# Editing a minibinder against a DapH/DapD/GlmU-related protein

The target is a bacterial DapH/DapD/GlmU-related protein, possibly one domain of it: MNIGSRTALGPGTKILTANHDLSDPLQRAGAVIHQGVTIGKGCWIGANVTILPGVTIADGSVIGAGAVITKDTPPHSLSAGVPAVKIKDLPR

The starting binder is a 63-residue minibinder: SAERMRVDQLIDFRAADYIDQGLDRRIMRRVAEEVIEEYGLSPRQRRMAYDYAMMMGAAWENS

In silico complex, binder last:
């Protein structure tokens, strides 16, 4: 996991880096797979955000509190919700 | 709680408008005050807003 400079993380935010192989229909929680998370520079990540394995939070992202980040975020953008979606672009 | 989450979200959304100025404690206090006024927060919600804004401003300063 890597976090860029000038990035603020809110309390309770969870960064998840372990997942499970799903190929067995009789045991969906299969072998553990490790997938790193990258958080860029200059981000503002609100409280109690959940970031799923393998996600990149691009530079200049603002993440609203309580969001669940399931996919990479665009740079210089506000994202929020469950699952998170981009709400608007922010100035570079 | 859901109430605290809502207040924290309002702070984050407003802070986004100031991100190019830096989100230090001075700016985050202004953010809290604007959210309080705009949404007519109760005295308890006011405390939530200030607490979160000051904590996040300090985190930004230390980043």
């Amino acid at each position: 996991m890597n976090i860029g400079s000038r990035t603020a993380l809110g309390p309770g935010t969870k960064i998840l880096t372990a997942n499970h192989d799903l190929s067995d229909p009789l045991q969906r929680a299969g072998a553990v797979i490790h997938q790193g998370v990258t958080i860029g520079k200059g981000c503002w990540i609100g409280a109690n955000v959940t970031i799923l394995p393998g996600v990149t939070i691009a530079d200049g992202s603002v993440i609203g509190a309580g969001a669940v980040i399931t996919k990479d975020t665009p740079p210089h953008s506000l994202s929020a919700g469950v699952p998170a979606v981009k709400i608007k672009d922010l100035p570079r | 709680s859901a109430e605290r989450m809502r207040v924290d979200q309002l702070i984050d959304f407003r802070a986004a408008d100031y991100i190019d100025q830096g989100l230090d404690r001075r700016i985050m206090r202004r953010v809290a005050e604007e959210v309080i006024e705009e949404y007519g927060l109760s005295p308890r919600q006011r405390r939530m807003a200030y607490d979160y804004a000051m904590m996040m401003g300090a985190a930004w300063e230390n980043s």

All structures and binding outcomes here come from a model, and none has been measured.

## 1. Positions 16 and 63

Could A to D at position 16, together with S to K at position 63, cost the binder some of its grip? Yes, the predicted grip loosens greatly.

In the starting design, A16 on the first helix rests against the target's V62 and L90, while S63 at the binder's tail meets target R6 and T7. The candidate cannot be placed reliably on the target. Aspartate brings a charge to a greasy patch, and lysine puts a positive charge near an arginine. Either could be responsible.

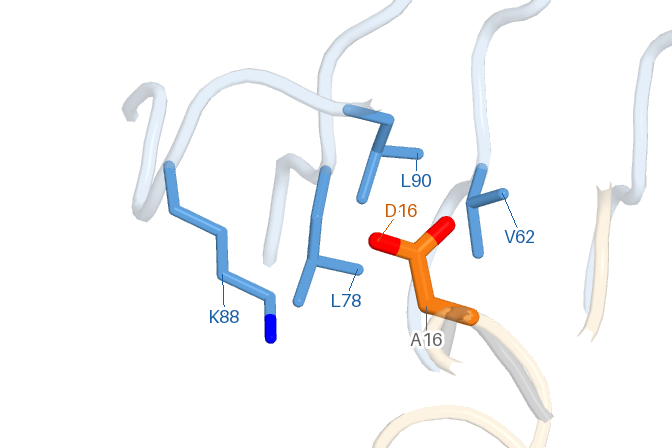
A to D at position 16, laid onto the earlier pose near target V62, L78, K88 and L90, with the old side chain gray, the new one orange and target residues blue. Dashes in these pictures mark polar contacts in a single prediction; the text follows the consensus of the predictions, so the two can differ.

## 2. Position 37

Would the candidate with E to A at position 37 bind less well than the running best? Yes, it is predicted to bind far less well.

E37 sits on the binder's second helix and has no lasting contact with the target, yet with alanine there the model finds no convincing way to dock the binder. The contacts do not explain this, and the starting design remains the running best.

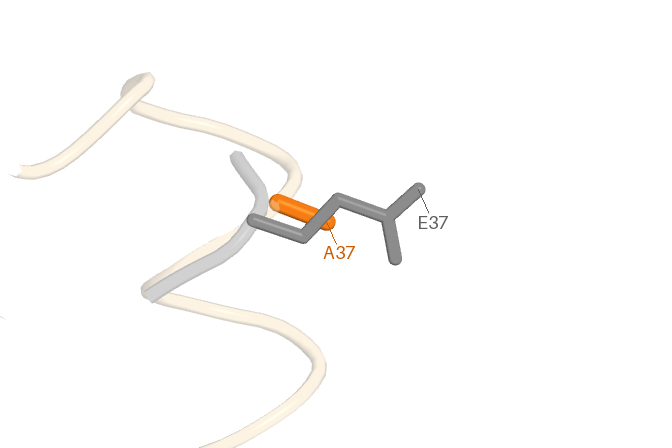
E to A at position 37, with no target residue close enough to draw.

## 3. Position 8

Is D to Q at position 8 an upgrade for binding? Yes, it is a predicted upgrade.

On the first helix, D8 only grazes the target's A47 and A65. Q8 grazes both and also reaches target N48. Since the contact stays light, the benefit may come from removing a negative charge beside these uncharged loops, or from glutamine's greater comfort in a helix. The edit is carried forward.

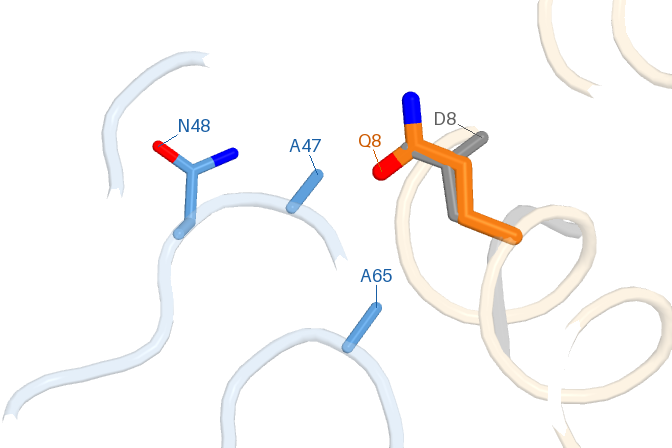
D to Q at position 8, beside target A47, N48 and A65.

## 4. Positions 5 and 8

Is the candidate with M to T at position 5 and Q to I at position 8 worse at binding than the running best? Yes, it is computed to be far worse.

The binder's M5 lies against target N48, A65 and G66, with Q8 nearby, about a helical turn along. After the edits, no dependable pose emerges. Threonine and isoleucine both branch close to the backbone, so they may fit these loops less readily than long, flexible side chains. We cannot separate their effects, and neither is kept.

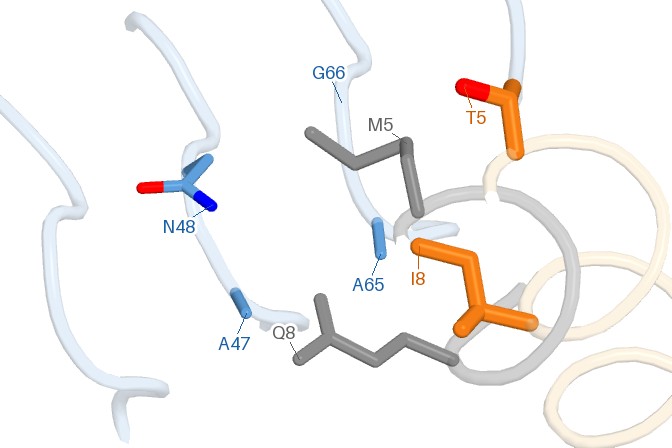
M to T at position 5 and Q to I at position 8, near target A47, N48, A65 and G66.

## 5. Positions 5 and 60

Would M to W at position 5, with W to R at position 60, make the binder better? Probably not; its predicted binding looks much worse.

The binder's M5 had been nestled against the target loops around N48 and A65, and its W60, on the third helix, against target R6, A8 and W44. The candidate's placement is uncertain. A rigid tryptophan may crowd the first site, while arginine trades aromatic packing at the second for a positive charge near R6. Both edits are dropped.

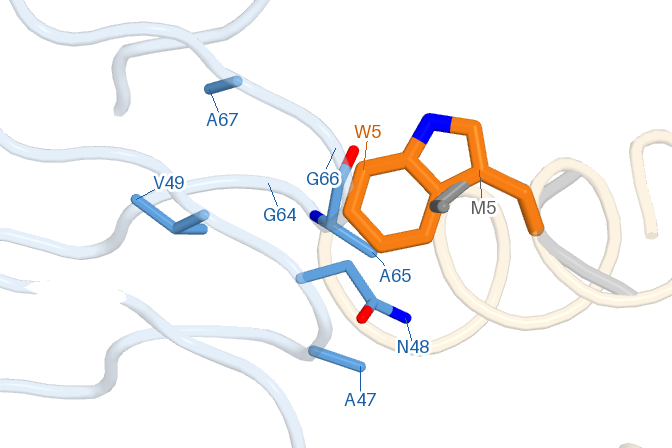
M to W at position 5, laid onto the earlier pose near target A47, N48, A65 and G66.

## 6. Positions 13 and 37

May I ask whether F to I at position 13, with E to A at position 37, is bad news for binding? No, the prediction is good news.

F13 on the first helix covers the target's L78 and A80, whereas I13 keeps only L78. Position 37 stays clear of the target. Elsewhere, the binder's Q9 loses its packing and backbone hydrogen bond with target A65, and its M56 leaves target L9.

These losses do not explain an improvement. E to A at position 37 fared very badly alone in the starting design, so its effect may depend on the surrounding sequence. Nothing tests I13 alone, and the pair goes forward together.

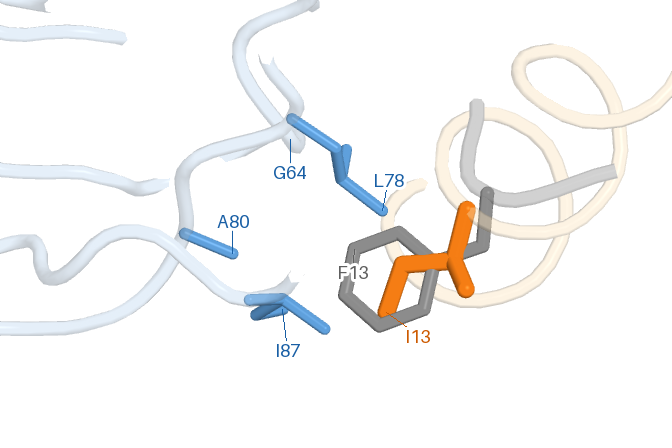
F to I at position 13, near target G64, L78, A80 and I87.

## 7. Positions 9 and 12

Could Q to L at position 9 and D to R at position 12 weaken the binder's grip? Yes, the modelled grip becomes far weaker.

By now the binder's Q9 merely brushes target A65, A80 and G81. D12, also on the first helix, does more: it hydrogen-bonds to target W44 and the backbone of A65, and sits against G64. The candidate has no trustworthy pose. Arginine is long and cannot accept hydrogen bonds as aspartate does, making it the likelier culprit, though leucine is not cleared. Neither is retained.

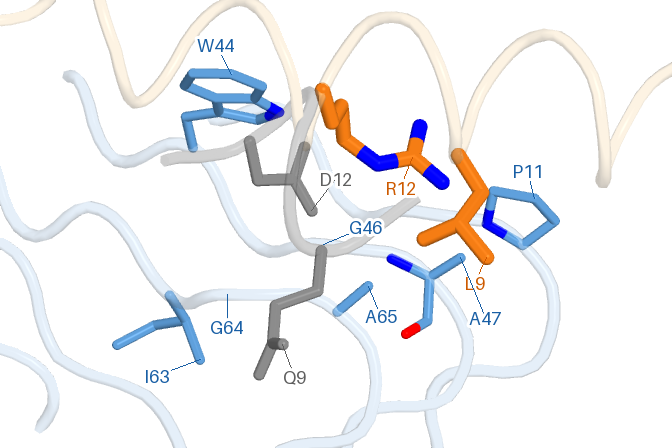
D to R at position 12 and Q to L at position 9, near target W44, A47, G64 and A65.

## 8. Position 8

Would the candidate with Q to Y at position 8 bind less well than the running best? No, it is expected to bind better.

Where the binder's Q8 skimmed target A47, N48 and A65, Y8 settles against A47. The binder's M5 loses contact with target G66, but the trade is favorable. A flat ring laid over a small alanine plausibly buries more surface than the light touches it replaces. This candidate becomes the running best.

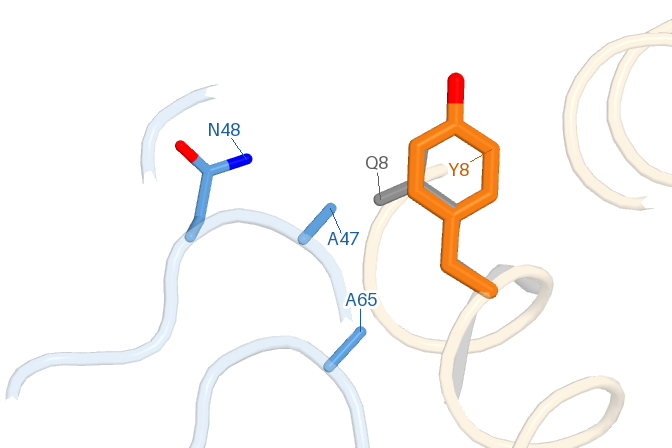
Q to Y at position 8, beside target A47, N48 and A65.

## 9. Positions 9 and 63

Is Q to Y at position 9, with S to R at position 63, an upgrade over the running best? No, it is a predicted downgrade.

The binder's Y9 presses on target A80, which Q9 hardly reached, and its M5 gains contact with target A65. However, R63 keeps only target R6 of serine's two partners, losing T7, and the binder's A16 comes away from target V62. The ring may shift the first helix, or the two arginines may repel. Both edits are set aside.

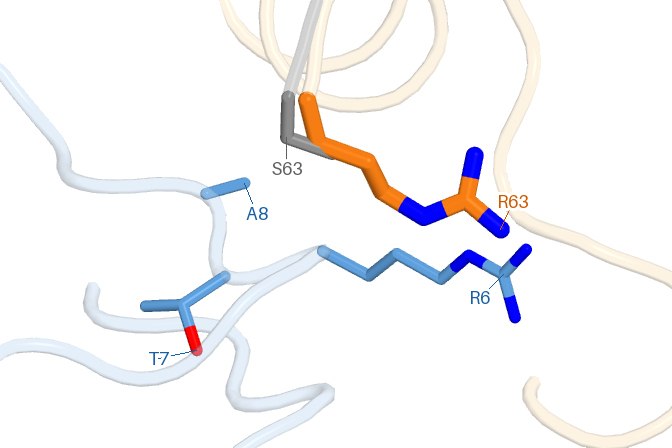
S to R at position 63, near target R6, T7 and A8.

## 10. Positions 12 and 20

Is the candidate with D to N at both positions 12 and 20 worse at binding? Yes, far worse in the prediction.

The binder's D12 had bonded to target W44 and the A65 backbone, and D20, later in the same helix, had leaned on target P91. The model now cannot settle on a pose. Asparagine keeps aspartate's shape but loses the charge and turns one acceptor into a donor. That could spoil the bonds at position 12, although position 20 may contribute. The running best stands.

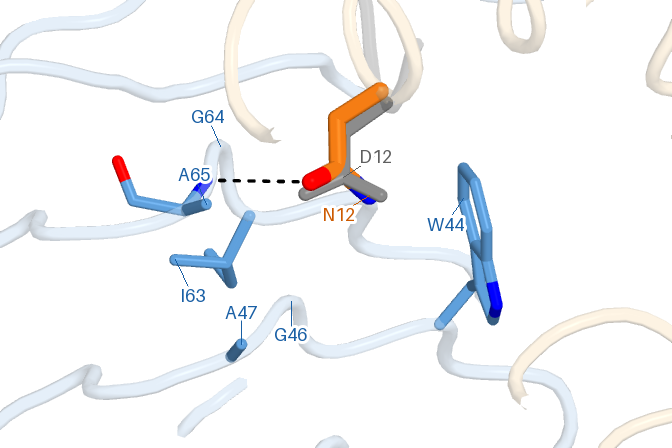
D to N at position 12, near target W44, G64 and A65.

## 11. Position 12

Would D to L at position 12 make the binder better? Probably not; computed binding looks far worse.

Leucine is roughly aspartate's size, but its side chain cannot hydrogen-bond to target W44 or the A65 backbone, and the candidate lacks a credible docked position. This edit isolates position 12. Together with the arginine and asparagine candidates, it suggests that the site needs a compact, charged acceptor. D12 stays.

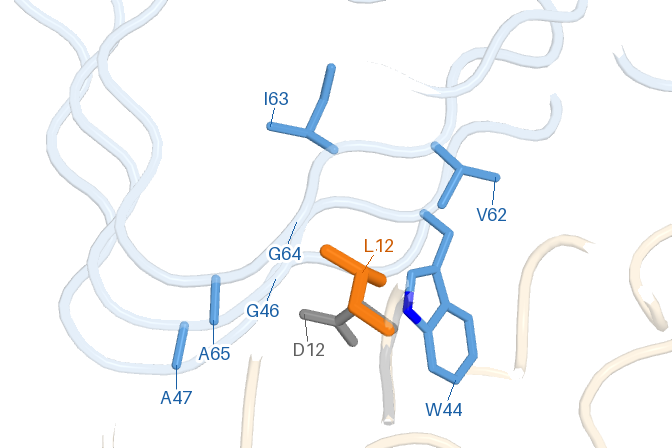
D to L at position 12, laid onto the earlier pose near target W44, G64 and A65.

## 12. Positions 14 and 23

May I ask whether R to P at position 14, with L to P at position 23, is bad news for binding? Yes, it is very bad news in the model.

Position 14, within the first helix, has no stable target contact before or after. In the following loop, P23 touches target W44 as L23 did. The binder's Q9 regains its packing and hydrogen bond with target A65, but its A16, D20 and W60 lose target L78, P91 and W44, respectively. Proline interrupts a helix's backbone hydrogen bonds, so distortion from position 14 is a plausible, unproven cause. Neither proline is kept.

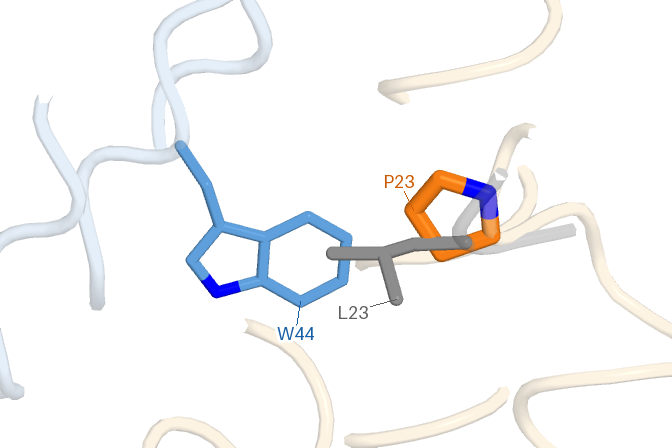
L to P at position 23, beside target W44.

## 13. Position 17

Could D to E at position 17 cost the binder some grip? No, the predicted grip stays about as before.

D17 on the first helix forms a salt bridge with the target's K88, and E17 does too. The flexible lysine can presumably accommodate the extra carbon. With no clear gain, D17 remains.

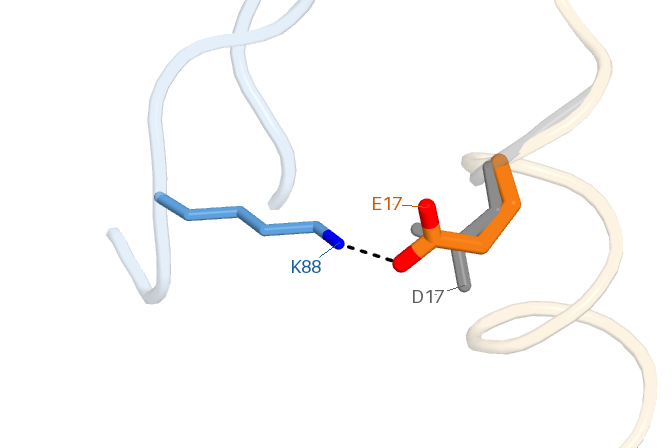
D to E at position 17, beside target K88.

## 14. Position 58

Would the candidate with A to S at position 58 bind less well than the running best? No, it is modelled to bind about as well.

Neither side chain makes a persistent target contact from this spot on the third helix. Adding a small hydroxyl appears to matter little, and the edit is not adopted.

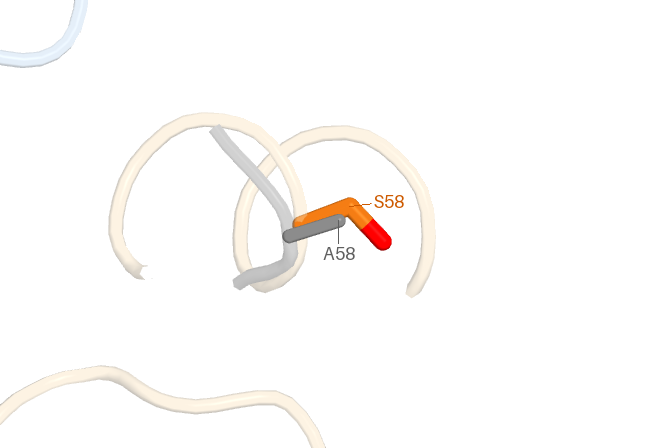
A to S at position 58, with no target residue close enough to draw.

## 15. Position 63

Is S to P at position 63 an upgrade for binding? No, it is a computed downgrade.

The binder's S63 fits against target R6 and T7, while P63 scarcely reaches them. Proline's ring may restrict how the tail lies. The candidates with lysine or arginine here also fared worse, though each carried a second edit. Serine stays.

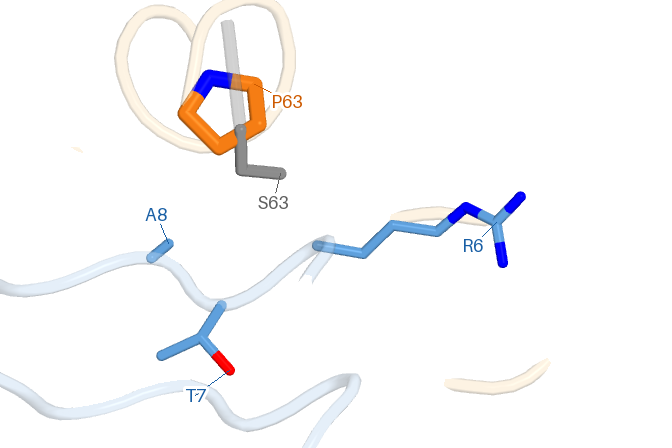
S to P at position 63, near target R6, T7 and A8.

## 16. Positions 15 and 19

Is the candidate with A to I at position 15 and I to A at position 19 worse at binding? Yes, it is predicted to be much worse.

Both positions lie on the first helix. I15 meets target W44 as A15 did. A19 keeps target L90 and P91 but loses the contact I19 had with V62, and the binder's A16 loses V62 too. New contacts from the binder's W60 to target A8 and G42 do not compensate. Added bulk at 15 might lift the helix, or lost bulk at 19 might leave a gap. The edits are not kept.

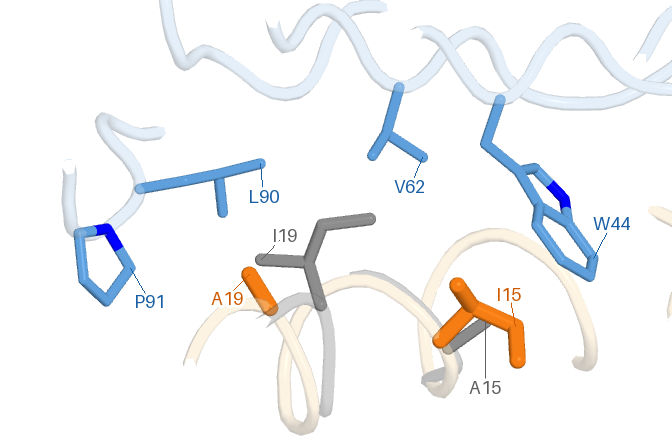
A to I at position 15 and I to A at position 19, near target W44, V62, L90 and P91.

## What the predictions favor

The overall best is candidate 8, which carries D to Y at position 8, F to I at position 13 and E to A at position 37. It has a confidently modelled interface and is predicted to bind far better than the start.

Its sequence is: SAERMRVYQLIDIRAADYIDQGLDRRIMRRVAEEVIAEYGLSPRQRRMAYDYAMMMGAAWENS

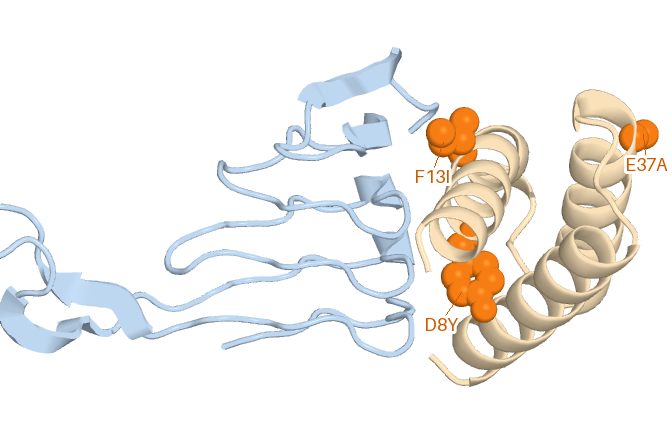
The final complex, with the target pale blue, the binder pale orange and side chains that differ from the start shown as orange spheres.

The predictions favor a first helix anchored by aspartate at position 12, which hydrogen-bonds to target W44 and the A65 backbone. The binder's A15, L23, M28, M56 and W60 gather around that same tryptophan. Nonpolar side chains at binder positions 13, 16 and 19 cover the patch formed by target V62, L78 and L90, with a small residue at 16 and a larger one at 19, though these sizes were only tested in paired edits.

Around this core, the model favors tyrosine at binder position 8, joining the binder's Y52 on target A47. Either acid serves at 17, opposite target K88. The best design also keeps a flexible methionine at 5 against target N48 and a small serine at 63 against target R6 and T7.

The predictions argue against replacing D12 or putting proline at the tail. Less directly, they warn against charge at 16, positive residues near target R6, proline inside the first helix, and changes that uncover target V62.